Fitting a nanobody to a DUF6894 protein

A surface that mixes hydrophobic side chains with acidic ones poses a chemical problem: a binder must cover the oily parts without leaving carboxylates short of water or polar partners. The target, a DUF6894 domain-containing protein from Methylobacterium sp. R2-1, presented such a site.

Target sequence: MPRFFFHLRTPDGFDQDDVGLDLAGVECAYLEAYAAVPAISADLLREKANPYRHTLEIMDASGNLLMELPFSEVLEERRQPSPPDQRRRWHEAQAEMERTACLIADVQAEQAALRATLAETKRLLAEARKATGRT

Starting nanobody: QVQLQESGGGLVQAGGSLRLSCAASGSIFSIRYPGWYRQAPGKEREFVAAIRPFRGTKYADSVKGRFTISRDNAKNTVYLQMNSLKPEDTAVYYCAVSVRLSGDLLYWGQGTQVTVSS

Predicted structure:
């Protein structure tokens, strides 16, 4: 499963993500970053920093920059003068459902990889037992 | 699913040290965003330490300079080194891991008791 890194570019520097997240694809990485901006912005405001001066950079394990997500774009989209709360709640629910689907896909792929490893191990053990001809 | 098992708790005299461990099992991927929380009898669970995706490690003010969180990705394990322990550090300590960049959706361990005697 591919790993994506979510670096934070700040006015004075660059906060590197040295952990990353294993996600099904770049679309899941984008949704993860988009959903995280409000939480990171709240933390920045508590520390008296301006979230609008920040950008998430999504990179792959090879260090290729896949996407930039300026906080200003995310926060302005969420602040748009839209119709009543019902429409905004629908968009938030849909994004959360998509993130959940990405997480489920990640778990299922992990489980499948583990099952395949166990099956191969059992096969190799059975072959070894036949080859030794135990009596 | 991620399963978390804490260990290393116990009884220690004030001023002593303990090292807690939290091993993740059921997943071959590294521990993502680990943290430690504690709950004393009759109190709500409180934050102790975390390794964040940005801005480094974070500590509660009550433990800064005494506790150190670390991890070993090869062993899929996170540690909490607790030095200069005080009786008020007495609590059940929980390992927690977030699967989201926002820090939401924590998976919790079963907890390990730490008791600091005078």
């Amino acid at each position: 499963m591919p790993r994506f890194f979510f670096h934070l570019r700040t006015p004075d520097g660059f906060d590197q993500d040295d952990v990353g997240l294993d996600l099904a694809g770049v679309e899941c990485a984008y949704l993860e970053a988009y959903a995280a901006v409000p939480a990171i912005s709240a933390d920045l405001l508590r520390e008296k920093a301006n979230p609008y001066r920040h950008t998430l950079e999504i990179m792959d394990a090879s260090g290729n920059l896949l996407m930039e997500l300026p906080f200003s774009e995310v926060l302005e989209e969420r602040r748009q003068p839209s119709p009543p709360d019902q429409r905004r709640r629908w968009h938030e629910a849909q994004a959360e459902m998509e993130r959940t689907a990405c997480l489920i896909a990640d778990v299922q792929a992990e489980q499948a990889a583990l099952r395949a490893t166990l099956a191969e191990t059992k096969r190799l053990l059975a072959e070894a037992r036949k080859a030794t001809g135990r009596t | 699913q991620v399963q978390l098992q804490e260990s290393g708790g116990g009884l220690v005299q004030a001023g002593g040290s303990l090292r807690l461990s939290c091993a993740a099992s059921g997943s071959i991927f590294s521990i993502r965003y680990p943290g430690w929380y504690r709950q004393a009898p009759g109190k709500e669970r409180e934050f102790v330490a975390a390794i964040r995706p940005f801005r480094g490690t974070k500590y509660a003010d009550s433990v800064k300079g005494r506790f150190t969180i670390s991890r070993d990705n090869a062993k899929n394990t996170v540690y909490l080194q607790m030095n200069s322990l005080k009786p008020e550090d007495t609590a059940v300590y929980y390992c927690a891991v977030s699967v989201r960049l926002s820090g939401d959706l924590l998976y919790w361990g079963q907890g390990t008791q730490v008791t600091v005697s005078s």

Nothing was measured in a laboratory; all structures and outcomes were computed. Numbering ran sequentially along each chain, without an antibody scheme. Every mutation was in the nanobody, and each candidate was compared with the current lead, the best design up to that point.

The first candidate, Phe54Leu with Leu101Arg, ranked far lower than the start. Originally, Phe54 in CDR2 lay against target Leu8, Asp15 and Ile40, while Leu101 in CDR3 covered target Phe6 and Ala36. The variant had no reliable placement, plausibly because it shrank one hydrophobic contact and put a charge into another.

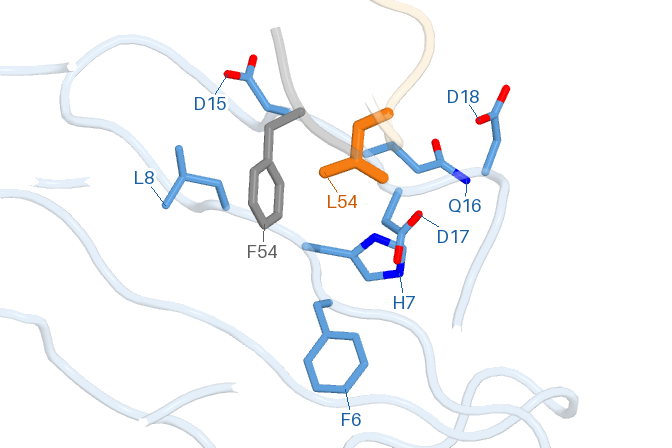
Phe54Leu overlaid on the earlier pose, with the old side chain gray, the new one orange, and target residues including Leu8 and Asp15 blue. Only one of the repeated predictions is pictured each time, with dashes for its possible hydrogen bonds; the discussion ignores those that don't recur across predictions.

Pairing Phe54Leu with Leu101Asp also ranked far lower, and the binding geometry was again uncertain. Either charge at binder position 101 probably suited the nonpolar patch poorly, although the shared Phe54Leu could have explained both results.

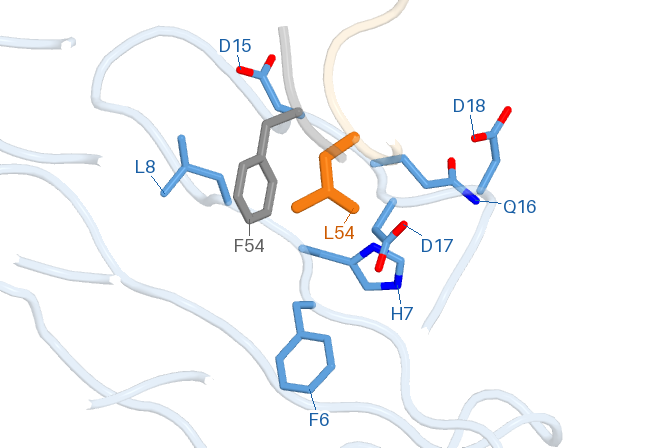
Phe54Leu overlaid on the earlier pose near target Phe6, Leu8 and Asp15.

Ile28Asp and Ser30Asn, in CDR1, were predicted to strengthen binding. Ile28 had grazed target Glu110, whereas Asp28 had no lasting partner, and Ser30's hydrogen bond to target Arg3 faded to a light touch. Elsewhere, binder Arg52 gained a salt bridge to target Glu47 and binder Arg55 settled against target Leu44, while polar links to target Glu110 and Asp18 disappeared. The benefit may have come from this wider rearrangement. This candidate became the current lead.

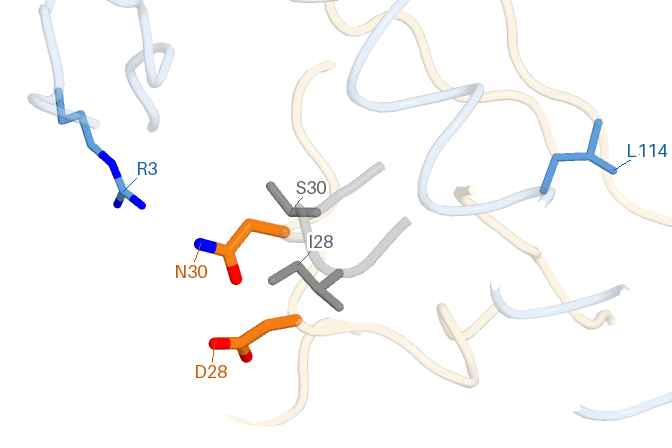
Ser30Asn and Ile28Asp with target Arg3 and Leu114.

The candidate carrying Arg55His and Ser102Tyr ranked lower. Ser102 had met just target Ala36; tyrosine also reached Ala39 and Ile40 and hydrogen-bonded to Asp43. Histidine, however, only brushed the surface where arginine had leaned on target Leu44 and paired with Glu47. Losing that long, positive side chain apparently outweighed the new contacts.

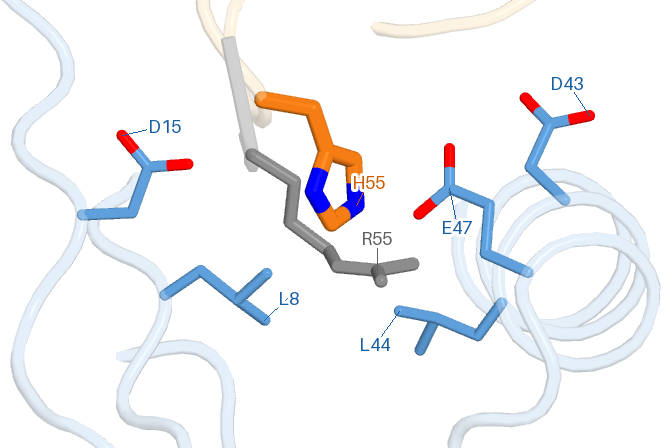
Arg55His near target Leu44 and Glu47.

Leu101Ile with Tyr107Phe was predicted to weaken binding. Isoleucine kept leucine's contacts with target Phe6, Glu32 and Ala36, including the backbone hydrogen bond to Glu32, and neither residue at binder position 107 engaged the target. Binder Arg55 lost some packing against target Glu47, but the contacts offered no clear explanation.

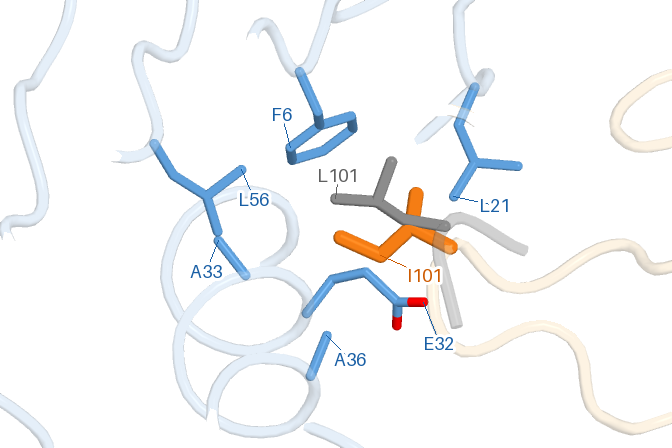
Leu101Ile beside target Phe6, Glu32 and Ala36.

Together, Tyr33Ile, Leu101Ile and Ser102Thr ranked far lower. Tyr33 had lacked a consistent target partner, while the other two residues had shared target Ala36. No dependable complex emerged. All three replacements branch next to the backbone, which may have disturbed the loops.

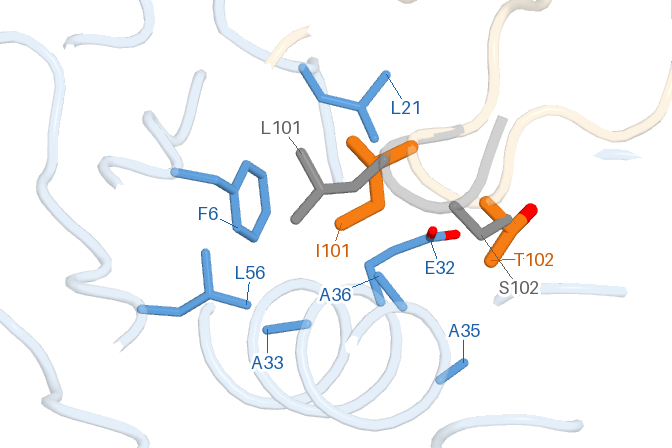
Leu101Ile and Ser102Thr near target Phe6, Glu32 and Ala36.

Arg100Tyr plus Ser102Asp was predicted to weaken binding greatly. It removed the arginine that had formed a salt bridge with target Glu32 and put an acid where serine had met target Ala36. The variant could not be placed with confidence, but a more negative CDR3 seemed a poor match for this acidic helix.

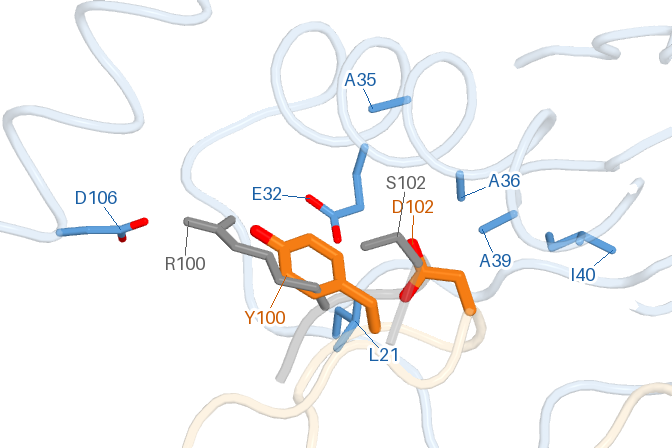
Arg100Tyr and Ser102Asp overlaid on the earlier pose near target Glu32 and Ala36.

The combination of Tyr33Phe, Phe54Leu and Arg100Trp ranked far lower, with no settled binding mode. In the current lead, Phe54 rested on target Leu8, Ile40 and Leu56. Both that ring and the charge facing target Glu32 were gone, so their costs could not be separated.

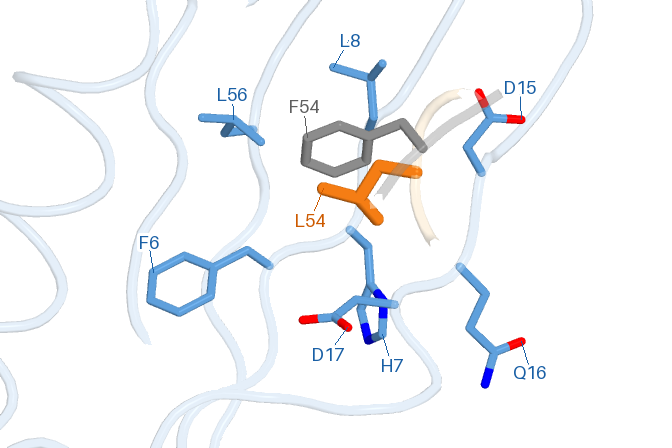
Phe54Leu overlaid on the earlier pose near target Leu8 and Leu56.

Arg55Asp with Ser102Met was predicted to weaken binding sharply. The new contacts were uncertain. Aspartate probably turned arginine's attraction to target Glu47 into repulsion, while the effect of methionine beside target Ala36 remained unknown.

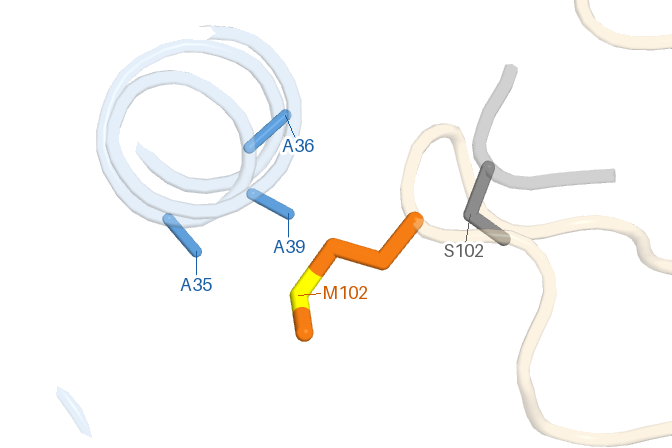
Ser102Met with target Ala35, Ala36 and Ala39.

With Leu101Val and Tyr107Trp, the nanobody ranked far lower and its position became unreliable. Valine may have been too short to cover target Phe6 and Ala36 as leucine had, although an indirect effect of the bulky tryptophan could not be excluded.

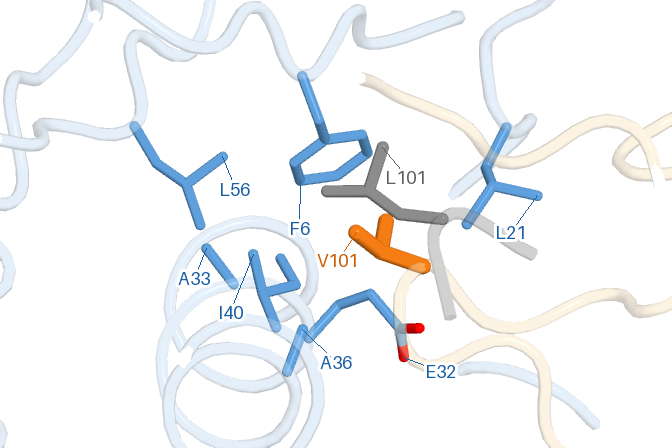
Leu101Val near target Phe6, Glu32 and Ala36.

Arg52Phe and Arg55Leu ranked far lower as a pair. Both arginines had formed salt bridges with target Glu47, and the variant found no convincing orientation. Hydrophobic side chains might suit nearby target Leu44, but they cannot satisfy a carboxylate, a likely reason for the drop.

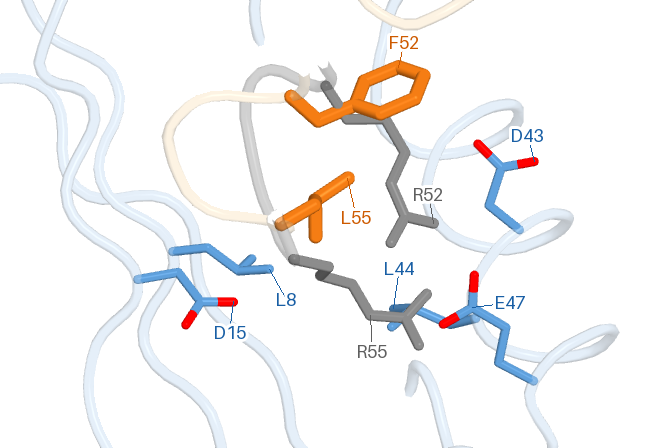
Arg55Leu and Arg52Phe overlaid on the earlier pose near target Asp43, Leu44 and Glu47.

Phe29Ser, Arg32Tyr and Lys58Leu together ranked higher. In CDR1, Arg32 had lain along target Val19, Gly20 and Leu21, hydrogen-bonding to the Gly20 backbone. Tyrosine kept that packing, extended it to target Asp17 and hydrogen-bonded to that acid instead. Binder position 29 had no stable partner before or after, and Leu58 only skimmed target Glu47. Tyrosine, a flat ring with a polar tip, was thus the likeliest contributor, and all three mutations entered the current lead.

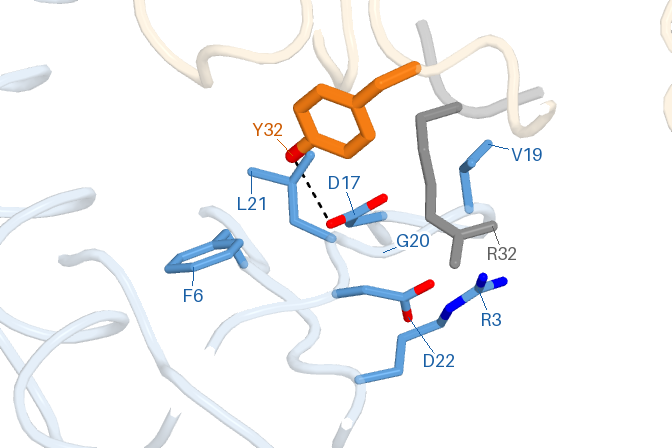
Arg32Tyr beside target Asp17, Val19, Gly20 and Leu21.

Ile31Leu with Tyr32Phe left the ranking essentially unchanged. Binder position 31 lost a faint contact with target Val19, and phenylalanine, lacking the hydroxyl that bonded to target Asp17, retained only Leu21. Meanwhile, binder Asp28 gained a backbone hydrogen bond to target Arg3, and binder Ser29 met target Leu21 and the Asp22 backbone. These gains may have offset the losses. The current lead stayed in place.

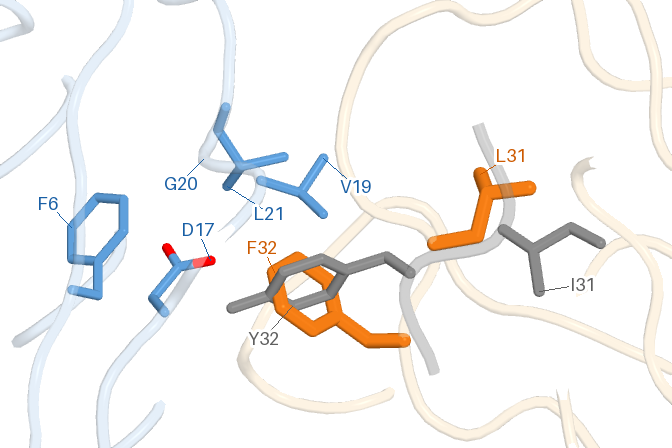
Tyr32Phe and Ile31Leu near target Asp17, Val19 and Leu21.

The candidate with Tyr32Arg and Ser102Ala ranked lower. Alanine kept serine's contact with target Ala36. Arginine formed a salt bridge to target Asp17 but packed only against Leu21, suggesting that a ring suited this loop better than a charge, though losing the serine hydroxyl may also have mattered.

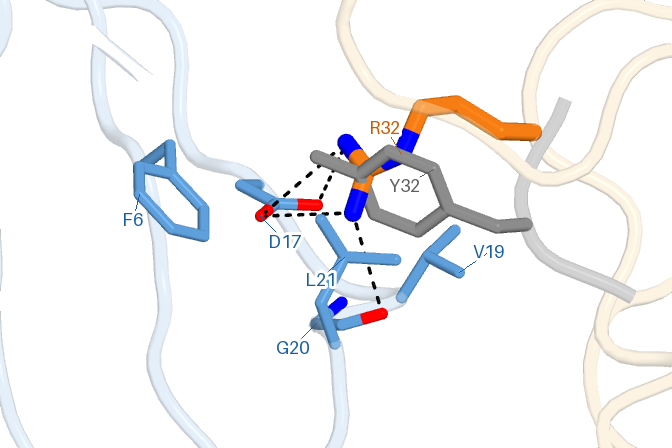
Tyr32Arg near target Asp17 and Leu21.

Leu58Val in CDR2 and Val99Leu in CDR3 were predicted to strengthen binding. The first gave up a glancing contact with target Glu47; the second still brushed target Leu21 but no longer Glu32. Binder Asn30 newly rested on target Leu21, so the benefit may have been indirect; the mutated residues' own contacts did not explain it. Both mutations joined the current lead.

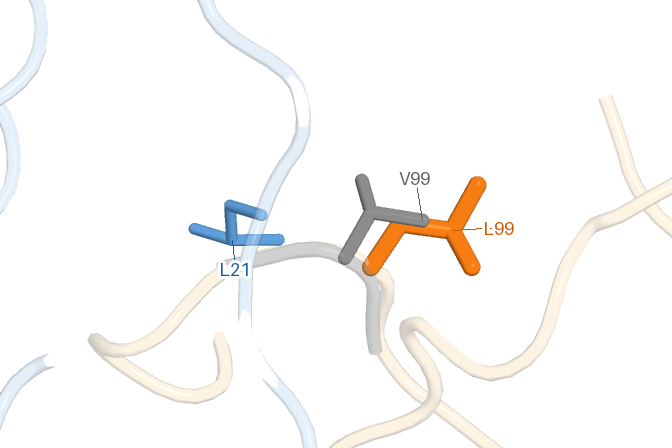
Val99Leu with target Leu21.

Combining Tyr32Leu with Arg100Tyr ranked far lower and left the geometry unresolved. Tyr32 had hydrogen-bonded to target Asp17 and the Gly20 backbone, and Arg100 had paired with target Glu32. Giving up the ring and the partners of two acids at once probably cost too much.

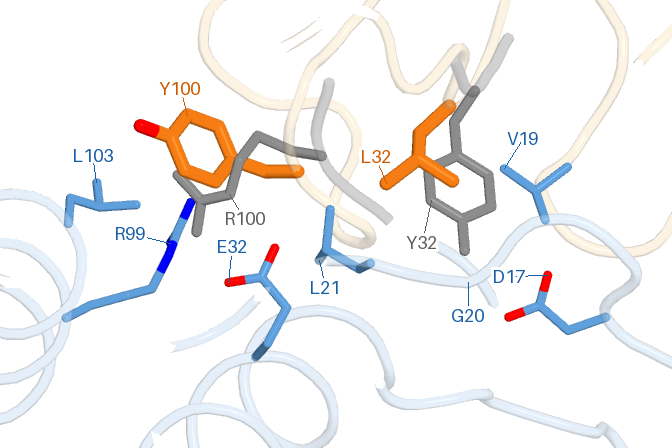
Tyr32Leu and Arg100Tyr near target Asp17, Leu21 and Glu32.

Asp28Lys, Tyr33Ala and Arg52Lys jointly ranked lower. Lys28 exchanged an unfavorable closeness to target Asp22 for a salt bridge with Glu110, and binder Asp104 paired with target Arg99. However, Ala33 lost a light touch on target Ile40, and Lys52 merely grazed target Asp43 instead of bridging to Glu47. Those losses seemed to matter more than the new ion pairs.

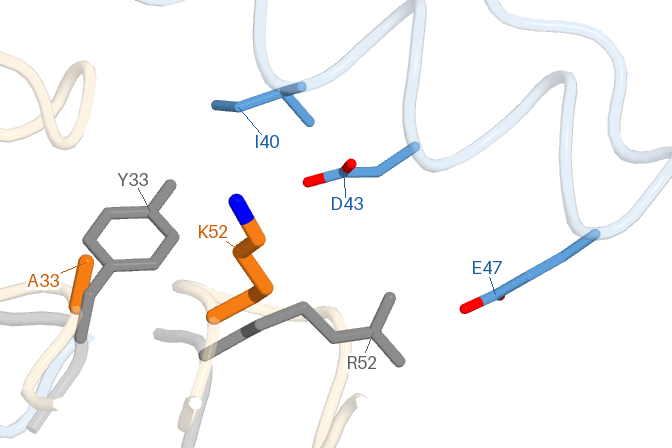
Arg52Lys and Tyr33Ala with target Ile40, Asp43 and Glu47.

Ser29Ile plus Arg55Asn was predicted to weaken binding. Ser29 had skimmed target Arg3 and Val19, and Arg55 had held target Leu44 and Glu47; neither replacement kept a regular partner. Binder Arg52 gained a salt bridge to target Asp43 but also approached the positive Arg46, apparently a poor substitute for the missing arginine.

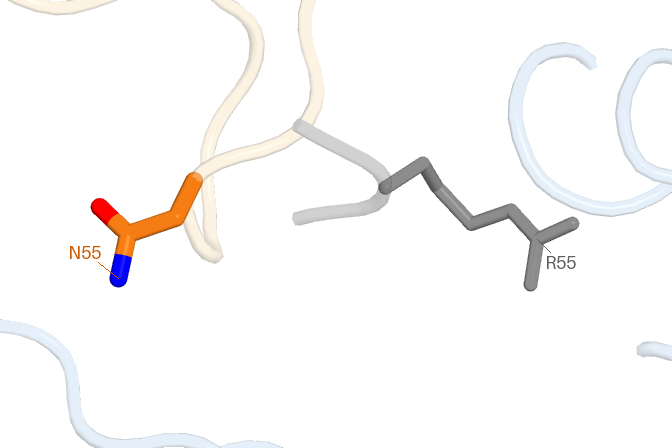
Arg55Asn with the old binder overlaid on the new pose and no target residue near enough to draw.

The best design overall carried Ile28Asp, Phe29Ser, Ser30Asn, Arg32Tyr, Lys58Val and Val99Leu. It ranked far higher than the start, with a confidently predicted interface.

Final nanobody: QVQLQESGGGLVQAGGSLRLSCAASGSDSNIYYPGWYRQAPGKEREFVAAIRPFRGTVYADSVKGRFTISRDNAKNTVYLQMNSLKPEDTAVYYCAVSLRLSGDLLYWGQGTQVTVSS

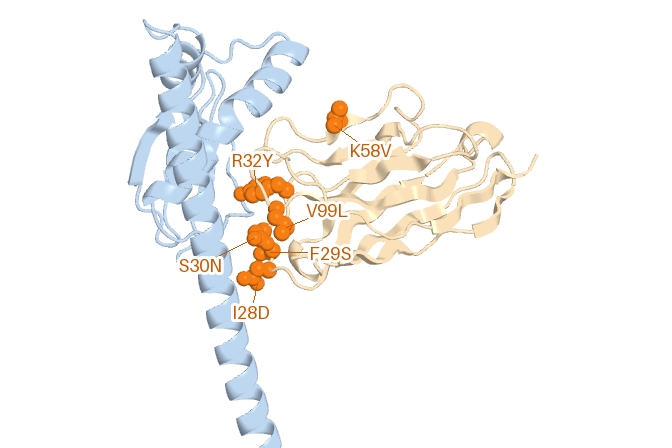
The final complex, with the target pale blue, the binder pale orange and side chains that differ from the start as orange spheres.

The predictions favored a hydrophobic center: the ring of binder Phe54 against target Leu8, Ile40 and Leu56, and binder Leu101 over target Phe6 and Ala36, with a small Ser102 beside it. Around that center they favored partners for the acids, with binder Arg52 and Arg55 at target Glu47, binder Arg100 at target Glu32, and an aromatic residue at binder position 32, where tyrosine both covered target Leu21 and reached Asp17. They disfavored candidates that replaced those three arginines, shrank Phe54, or put a charged or beta-branched residue at binder position 101, although each of these changes was tested only alongside others.